# Mutating a minibinder against the S1 motif domain of bS1

The target was the S1 motif domain of small ribosomal subunit protein bS1 from Rhizobium meliloti: NAVVSAEVIGVNDGGIEVRLVNHEDVTAFIRRADLSRDRDEQRPERFSVGQTVDARVTNFSKKDRKIQLSIK

The starting design was a 79-residue minibinder: MVERLKENRYGVPMVLRDRRGREYPLTVLVDRSDLERPRIFYAWKGEPGSSNRVIMRALRRNKRRVRREALREVERFLQ

The predicted pose of the binder on its target:
């Protein structure tokens, strides 16, 4: 459950896409539900491209090269 | 002009209009890592807060068209 710094690189209605600051080729998608514990703050538009967020790693798959993050 | 950002990722410049006719330039990001289900993201320079809400609302109204146009532009670029 490590916390990492990530930069917002894209936004859509389902969530935000981020790039890990110290791993330039590593990106992840953070779903609306994982943007906050508060349902009213689970809106992707509250984030801007270029913004840095701290997120917790909730799942890591070396085989699939996938990482799951949460801002809760 | 479509720009290749990395191997499976393209930026498509587009302009979106709100209901008042105001124009918002943005980049539609097309991720083709899964060719059966390309993913779409949006990038724009904006201040946190109300302008992001307006842009996202306009995107929701035009989601299907924006996706179709962005994918078409990427296909054209790849020819």
């Amino acid at each position: 459950n490590a916390v990492v710094s990530a930069e917002v690189i894209g936004v859509n209605d389902g969530g935000i896409e981020v790039r890990l600051v110290n791993h330039e080729d590593v990106t992840a998608f953070i779903r609306r539900a994982d943007l906050s514990r508060d349902r009213d703050e689970q809106r992707p538009e509250r984030f801007s491209v270029g913004q840095t967020v701290d997120a917790r790693v909730t799942n890591f798959s070396k085989k699939d090269r996938k990482i799951q993050l949460s801002i809760k | 002009m479509v720009e290749r950002l990395k191997e499976n990722r393209y930026g498509v410049p587009m302009v979106l209009r709100d209901r008042r006719g105001r124009e918002y330039p943005l980049t539609v990001l097309v991720d083709r890592s899964d060719l059966e289900r390309p993913r779409i993201f949006y990038a724009w320079k904006g201040e946190p807060g109300s302008s992001n809400r307006v842009i996202m609302r306009a995107l929701r109204r035009n989601k299907r068209r924006v996706r179709r146009e962005a994918l078409r532009e990427v296909e054209r670029f790849l020819q």

The site covered target strand residues I9 to N12, E17, T27 and F29, loop residues D13, R32 and F47 to V49, and E45 in a helix. Residues below are the binder's unless marked as the target's.

All structures and shifts in binding came from computation, not experiment. Each variant was built on and compared with the reference, meaning the best design so far.

## The sheet and neighboring helix

Variant 1 combined L29F and R39A. L29 had grazed target I9 and G10, and R39 had grazed target F29. It scored below the starting design. No reliable pose emerged, so the contacts offered no explanation.

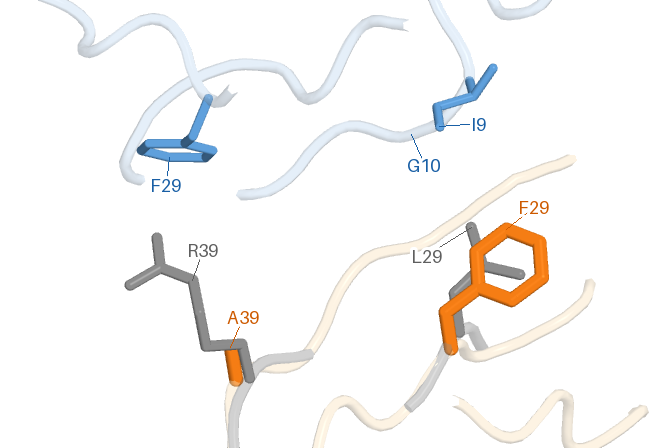
L29F and R39A near target I9, G10 and F29, with old side chains gray, new ones orange and target residues blue. In every panel, a dashed line is a polar contact in that particular model; only those that persist from model to model count as bonds in the text.

Variant 2 made S50Q and M56F in the helix, where S50 had no lasting partner and M56 rested against target N12 and E45. It scored level with the reference and was not kept. F56 also reached target V11, D13 and P44, and K63 gained a salt bridge to target D13, but the broader contact brought no predicted benefit.

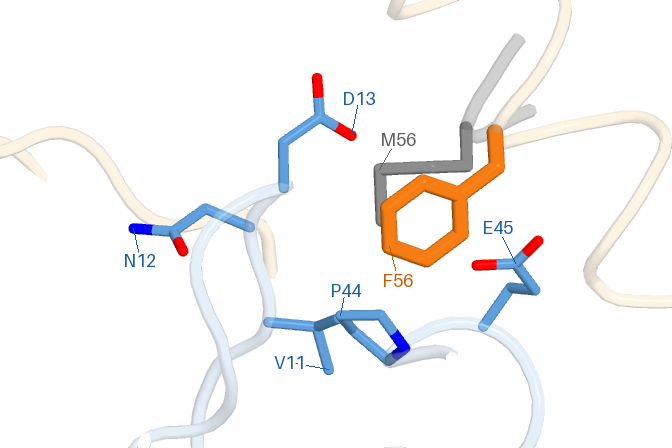
M56F with target V11, N12, D13, P44 and E45.

Variant 3 carried L29I, near target I9 and G10, and Y42F. Y42, on strand 4, shared a backbone hydrogen bond with target V11 and lay against target N12. The result was roughly a tie, and the reference stayed. I29 brushed only target I9, while F42 kept both contacts, suggesting that the hydroxyl was dispensable.

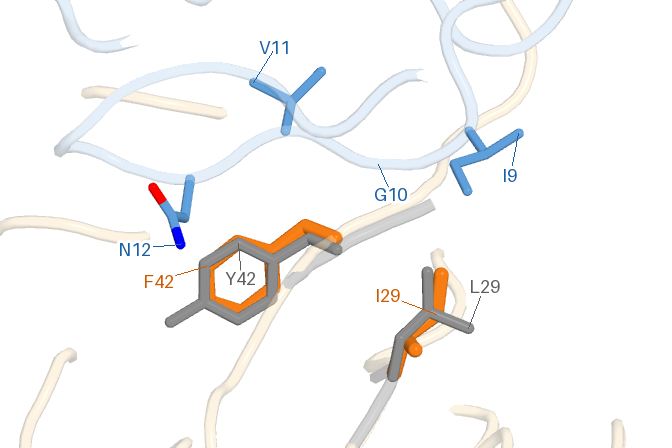
Y42F and L29I beside target I9 to N12.

## Strand 4, its loop and the outer strands

Variant 4 paired R9Y with W44L. R9, on strand 2, had formed a salt bridge with target E17, and loop residue W44 had leaned on target V11. This variant far outperformed the start in silico and became the reference.

Y9 hydrogen-bonded to target E17, while L44 touched target V11 and E45 and made a backbone hydrogen bond with target V49. Elsewhere, R39 gained a salt bridge to target E17, K6 bonded to the backbone of target D25, and L29 settled against target I9, although M56 left target N12. The smaller leucine may have let the loop sit closer, but neither mutation was tested alone.

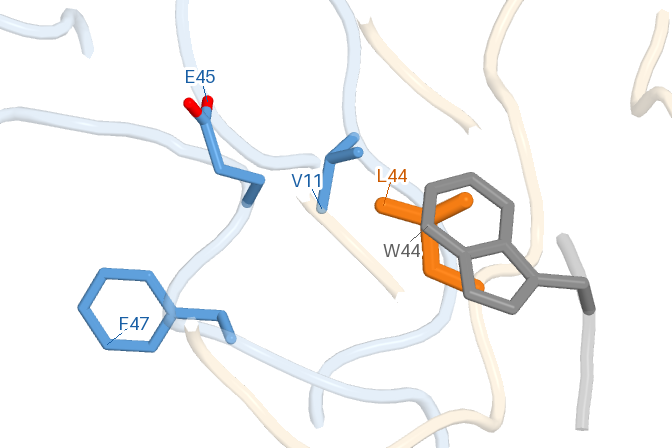
W44L with target V11, E45 and F47.

Variant 5 introduced K6E, at the lysine bonded to target D25, and L44M, at the leucine touching target V11, E45 and V49. It scored far below the reference. E6 formed a salt bridge with target R19, M44 kept the backbone bond but lost target E45, and L29 slipped off target I9. Branched leucine may have fitted better than methionine, though the charge reversal could also have mattered.

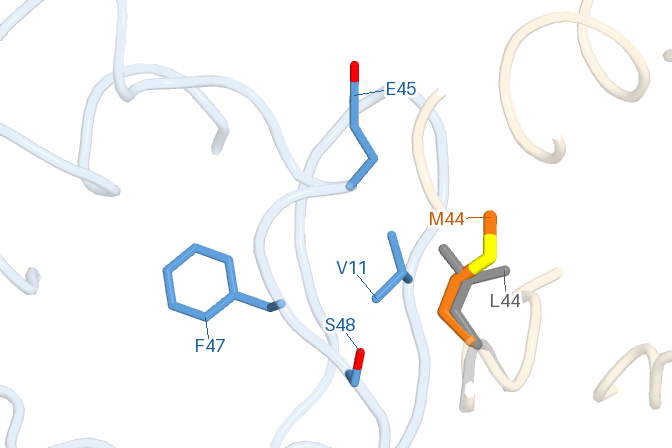
L44M with target V11, E45, F47 and S48.

In variant 6, R39M replaced the arginine paired with target E17, and Y42D replaced the ring against target N12. It underperformed heavily in silico, and its placement on the target was uncertain. Removing a positive charge and adding a negative one plausibly suited this acidic site poorly.

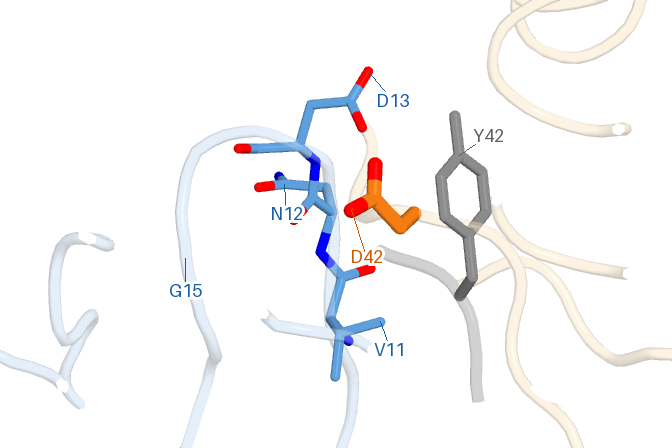
Y42D laid onto the reference pose, near target V11, N12, D13 and G15.

Variant 7 combined Y9T and P48M. Y9 had bonded to target E17, and loop residue P48 had touched target R46. It scored about even with the reference and was set aside. Neither new residue held a contact, and those from K6 to target D25 and L29 to target I9 disappeared, so none of these interactions seemed essential.

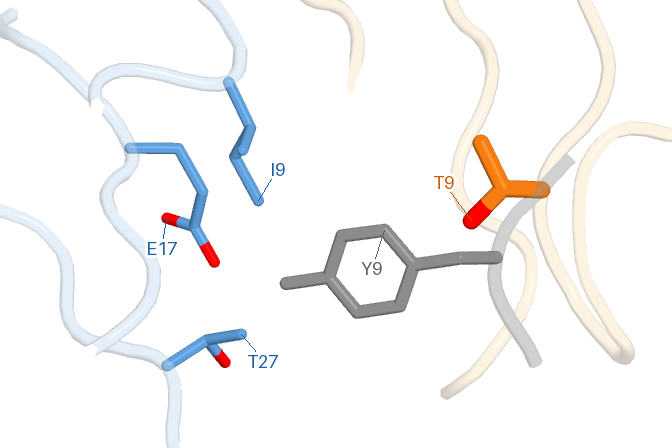
Y9T with target I9, E17 and T27.

## Strand 4 and the helix face

Variant 8 made F41Y and N52Q. F41 had covered target G10, V11, N12, E17 and F29. N52 had rested on target E45 and hydrogen-bonded to target S48 and the backbone of target E45 and F47. The pair scored far below the reference.

Y41 bonded to target E17 but lost target V11 and N12, and Q52 only skimmed its old partners. Despite new packing by P48, R53 and M56, R39 lost its salt bridge, and L44 and M56 left target E45. Glutamine was perhaps too long, and the hydroxyl may have competed with R39.

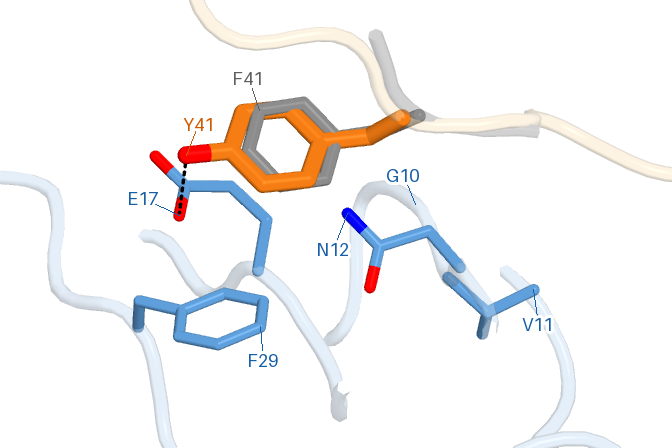
F41Y with target G10, V11, N12, E17 and F29.

Variant 9 carried L44A and M56Q. L44 had contacted target V11, E45 and V49, and M56 target D13 and E45. It underperformed by a wide margin in silico and gave no dependable pose. Shrinking one nonpolar side chain and making another polar probably removed useful packing.

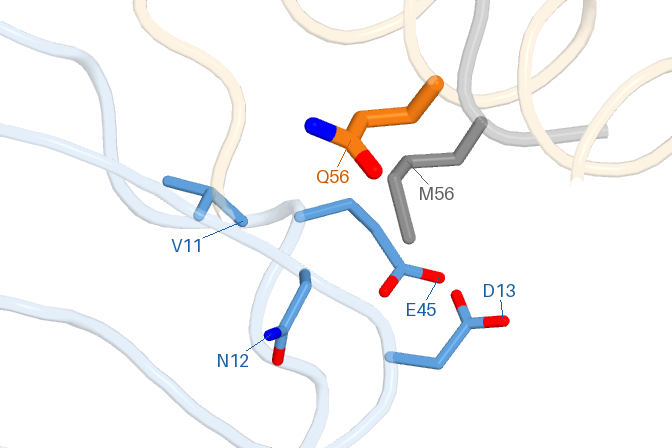
M56Q with target V11, N12, D13 and E45.

Variant 10 joined R39Y, at the salt bridge to target E17, with K45V, at a loop lysine lightly touching target S48 and V49. It scored far below the reference and could not be placed reliably. Every variant lacking R39 shared that problem, hinting that its charge mattered, although each carried a second mutation.

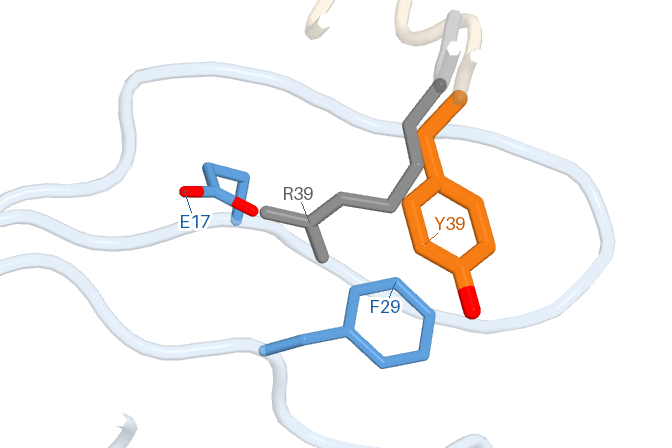
R39Y with target E17 and F29.

Variant 11 made Y42H and G49R. Y42 had contacted target V11 and N12, while G49, at the start of the helix, had brushed target E45 and R46. In silico it greatly underperformed. H42 kept the tyrosine's contacts and R49 gained a salt bridge to target E41. K6 and L29 lost their contacts, but variant 7 had tolerated that, leaving the drop unexplained.

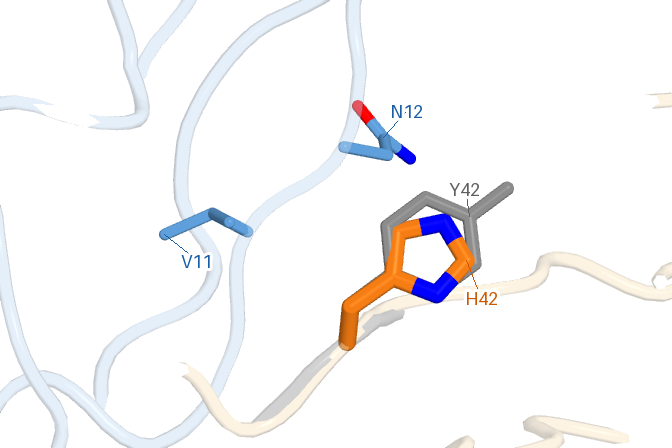
Y42H with target V11 and N12.

Variant 12 paired F41W, in the patch around target G10 and F29, with N52A, at the asparagine bonded to target E45, F47 and S48. It scored far below the reference. W41 touched the same residues as F41, whereas A52 merely rested on target E45, and K6, Y9 and L29 lost contacts. The missing asparagine hydrogen bonds were a likely cause, possibly alongside the bulkier ring.

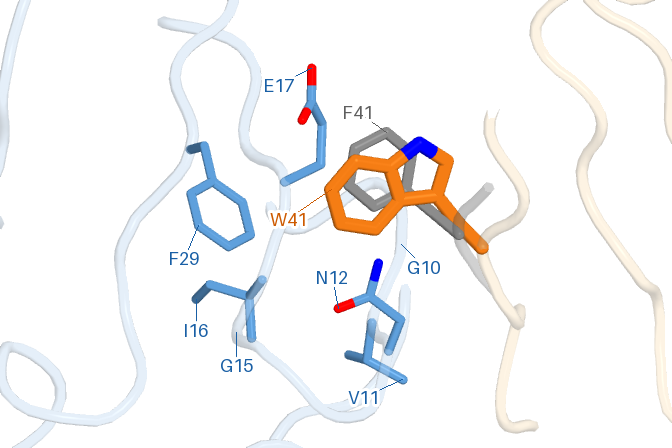
F41W with target G10 to N12, G15 to E17 and F29.

## The rim and the start of the helix

Variant 13 combined K6S and G49P. K6 had bonded to the backbone of target D25, and G49 had grazed target E45 and R46. It outperformed the reference in silico and replaced it. Neither new residue held a target contact, and P48 left target R46, so the contacts did not explain the gain. Proline may have steadied the helix's first turn, but its effect was not isolated.

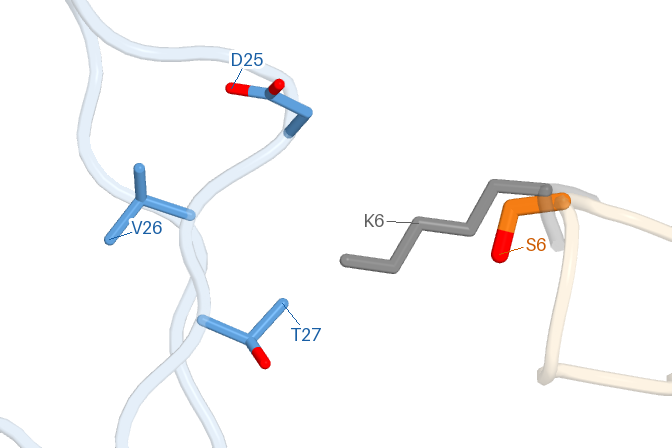
K6S with target D25, V26 and T27.

Variant 14 introduced D31N and N52H. D31, on strand 3, had sat near the similarly charged target E17, and N52 had bonded to target E45, F47 and S48. It scored far below the new reference. N31 hydrogen-bonded to target E17 and Y9 reached target I9, but H52 lost the bonds to target F47 and S48. That loss probably outweighed any relief of repulsion.

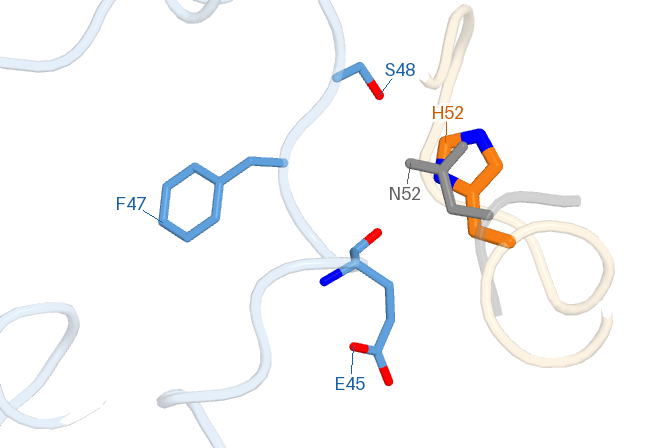
N52H with target E45, F47 and S48.

Variant 15 coupled N52H at the same asparagine with Y42F, beside target V11 and N12. It underperformed sharply in silico. F42 kept its contacts, while H52 again hydrogen-bonded only to target E45. Since variant 3 had tolerated Y42F, histidine was the likelier cause.

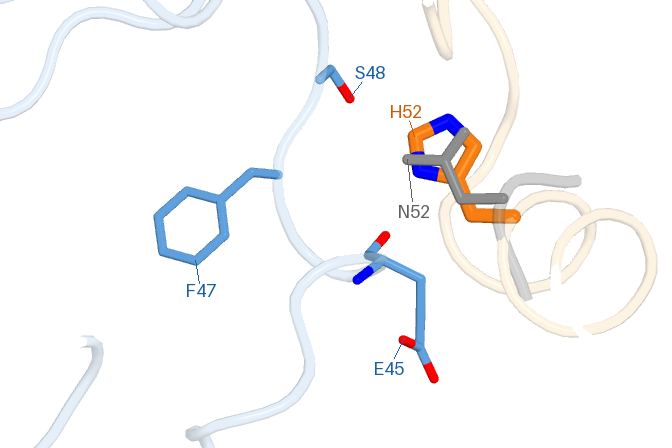
N52H beside target E45, F47 and S48.

Variant 16 combined K45R, at a lysine skimming target S48, with N52H, facing target E45, F47 and S48. It scored far below the reference. R45 found no steady partner and H52 contacted only target E45, again suggesting that the ring could not reproduce asparagine's bonding geometry.

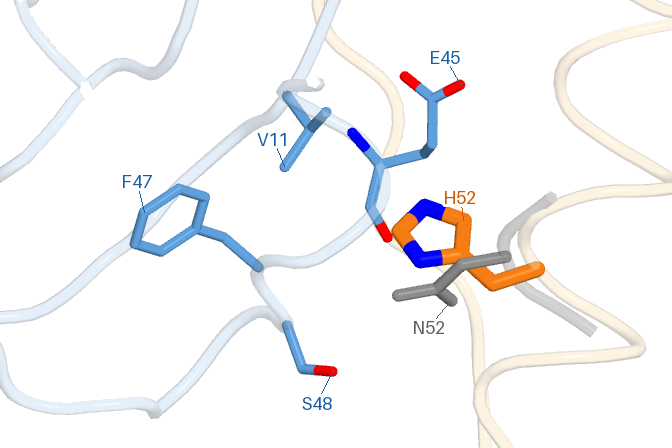
N52H with target V11, E45, F47 and S48.

## The whole interface

The best design was variant 13, which carried K6S, R9Y, W44L and G49P and scored far above the start: MVERLSENYYGVPMVLRDRRGREYPLTVLVDRSDLERPRIFYALKGEPPSSNRVIMRALRRNKRRVRREALREVERFLQ

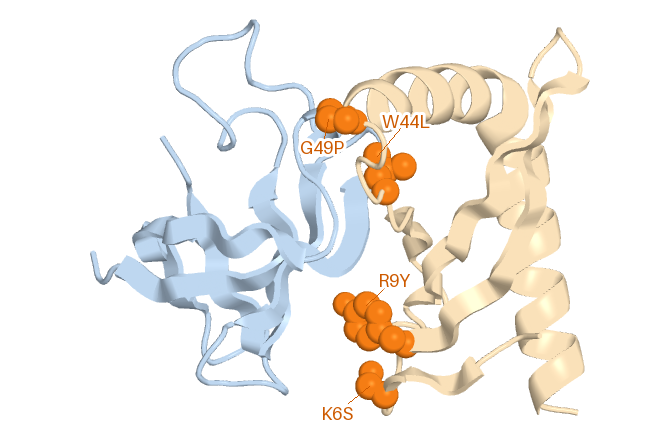
The final complex, with the target pale blue, the binder pale orange and mutated side chains as orange spheres.

In the confidently modelled interface, the backbones of I40, Y42 and L44 bonded to target N12, V11 and V49, respectively. Along this stretch, the predictions favored arginine at 39 opposite target E17, phenylalanine at 41, tyrosine or phenylalanine at 42, and leucine at 44 against target V11 and E45. In the helix, they favored asparagine at 52, whose short amide reached target E45, F47 and S48, and a nonpolar residue at 56. R60 formed salt bridges with target D13 and E45 but was never varied. Position 9 accepted tyrosine or threonine, and serine at 6 was favored together with proline at 49.

Because mutations came in pairs, these preferences remained inferences. The predictions argued against replacing N52 or R39, enlarging F41, putting aspartate or histidine at 42, or exchanging L44 for alanine or methionine. They favored a close fit that preserved hydrogen bonds to the target's backbone over simply adding contacts.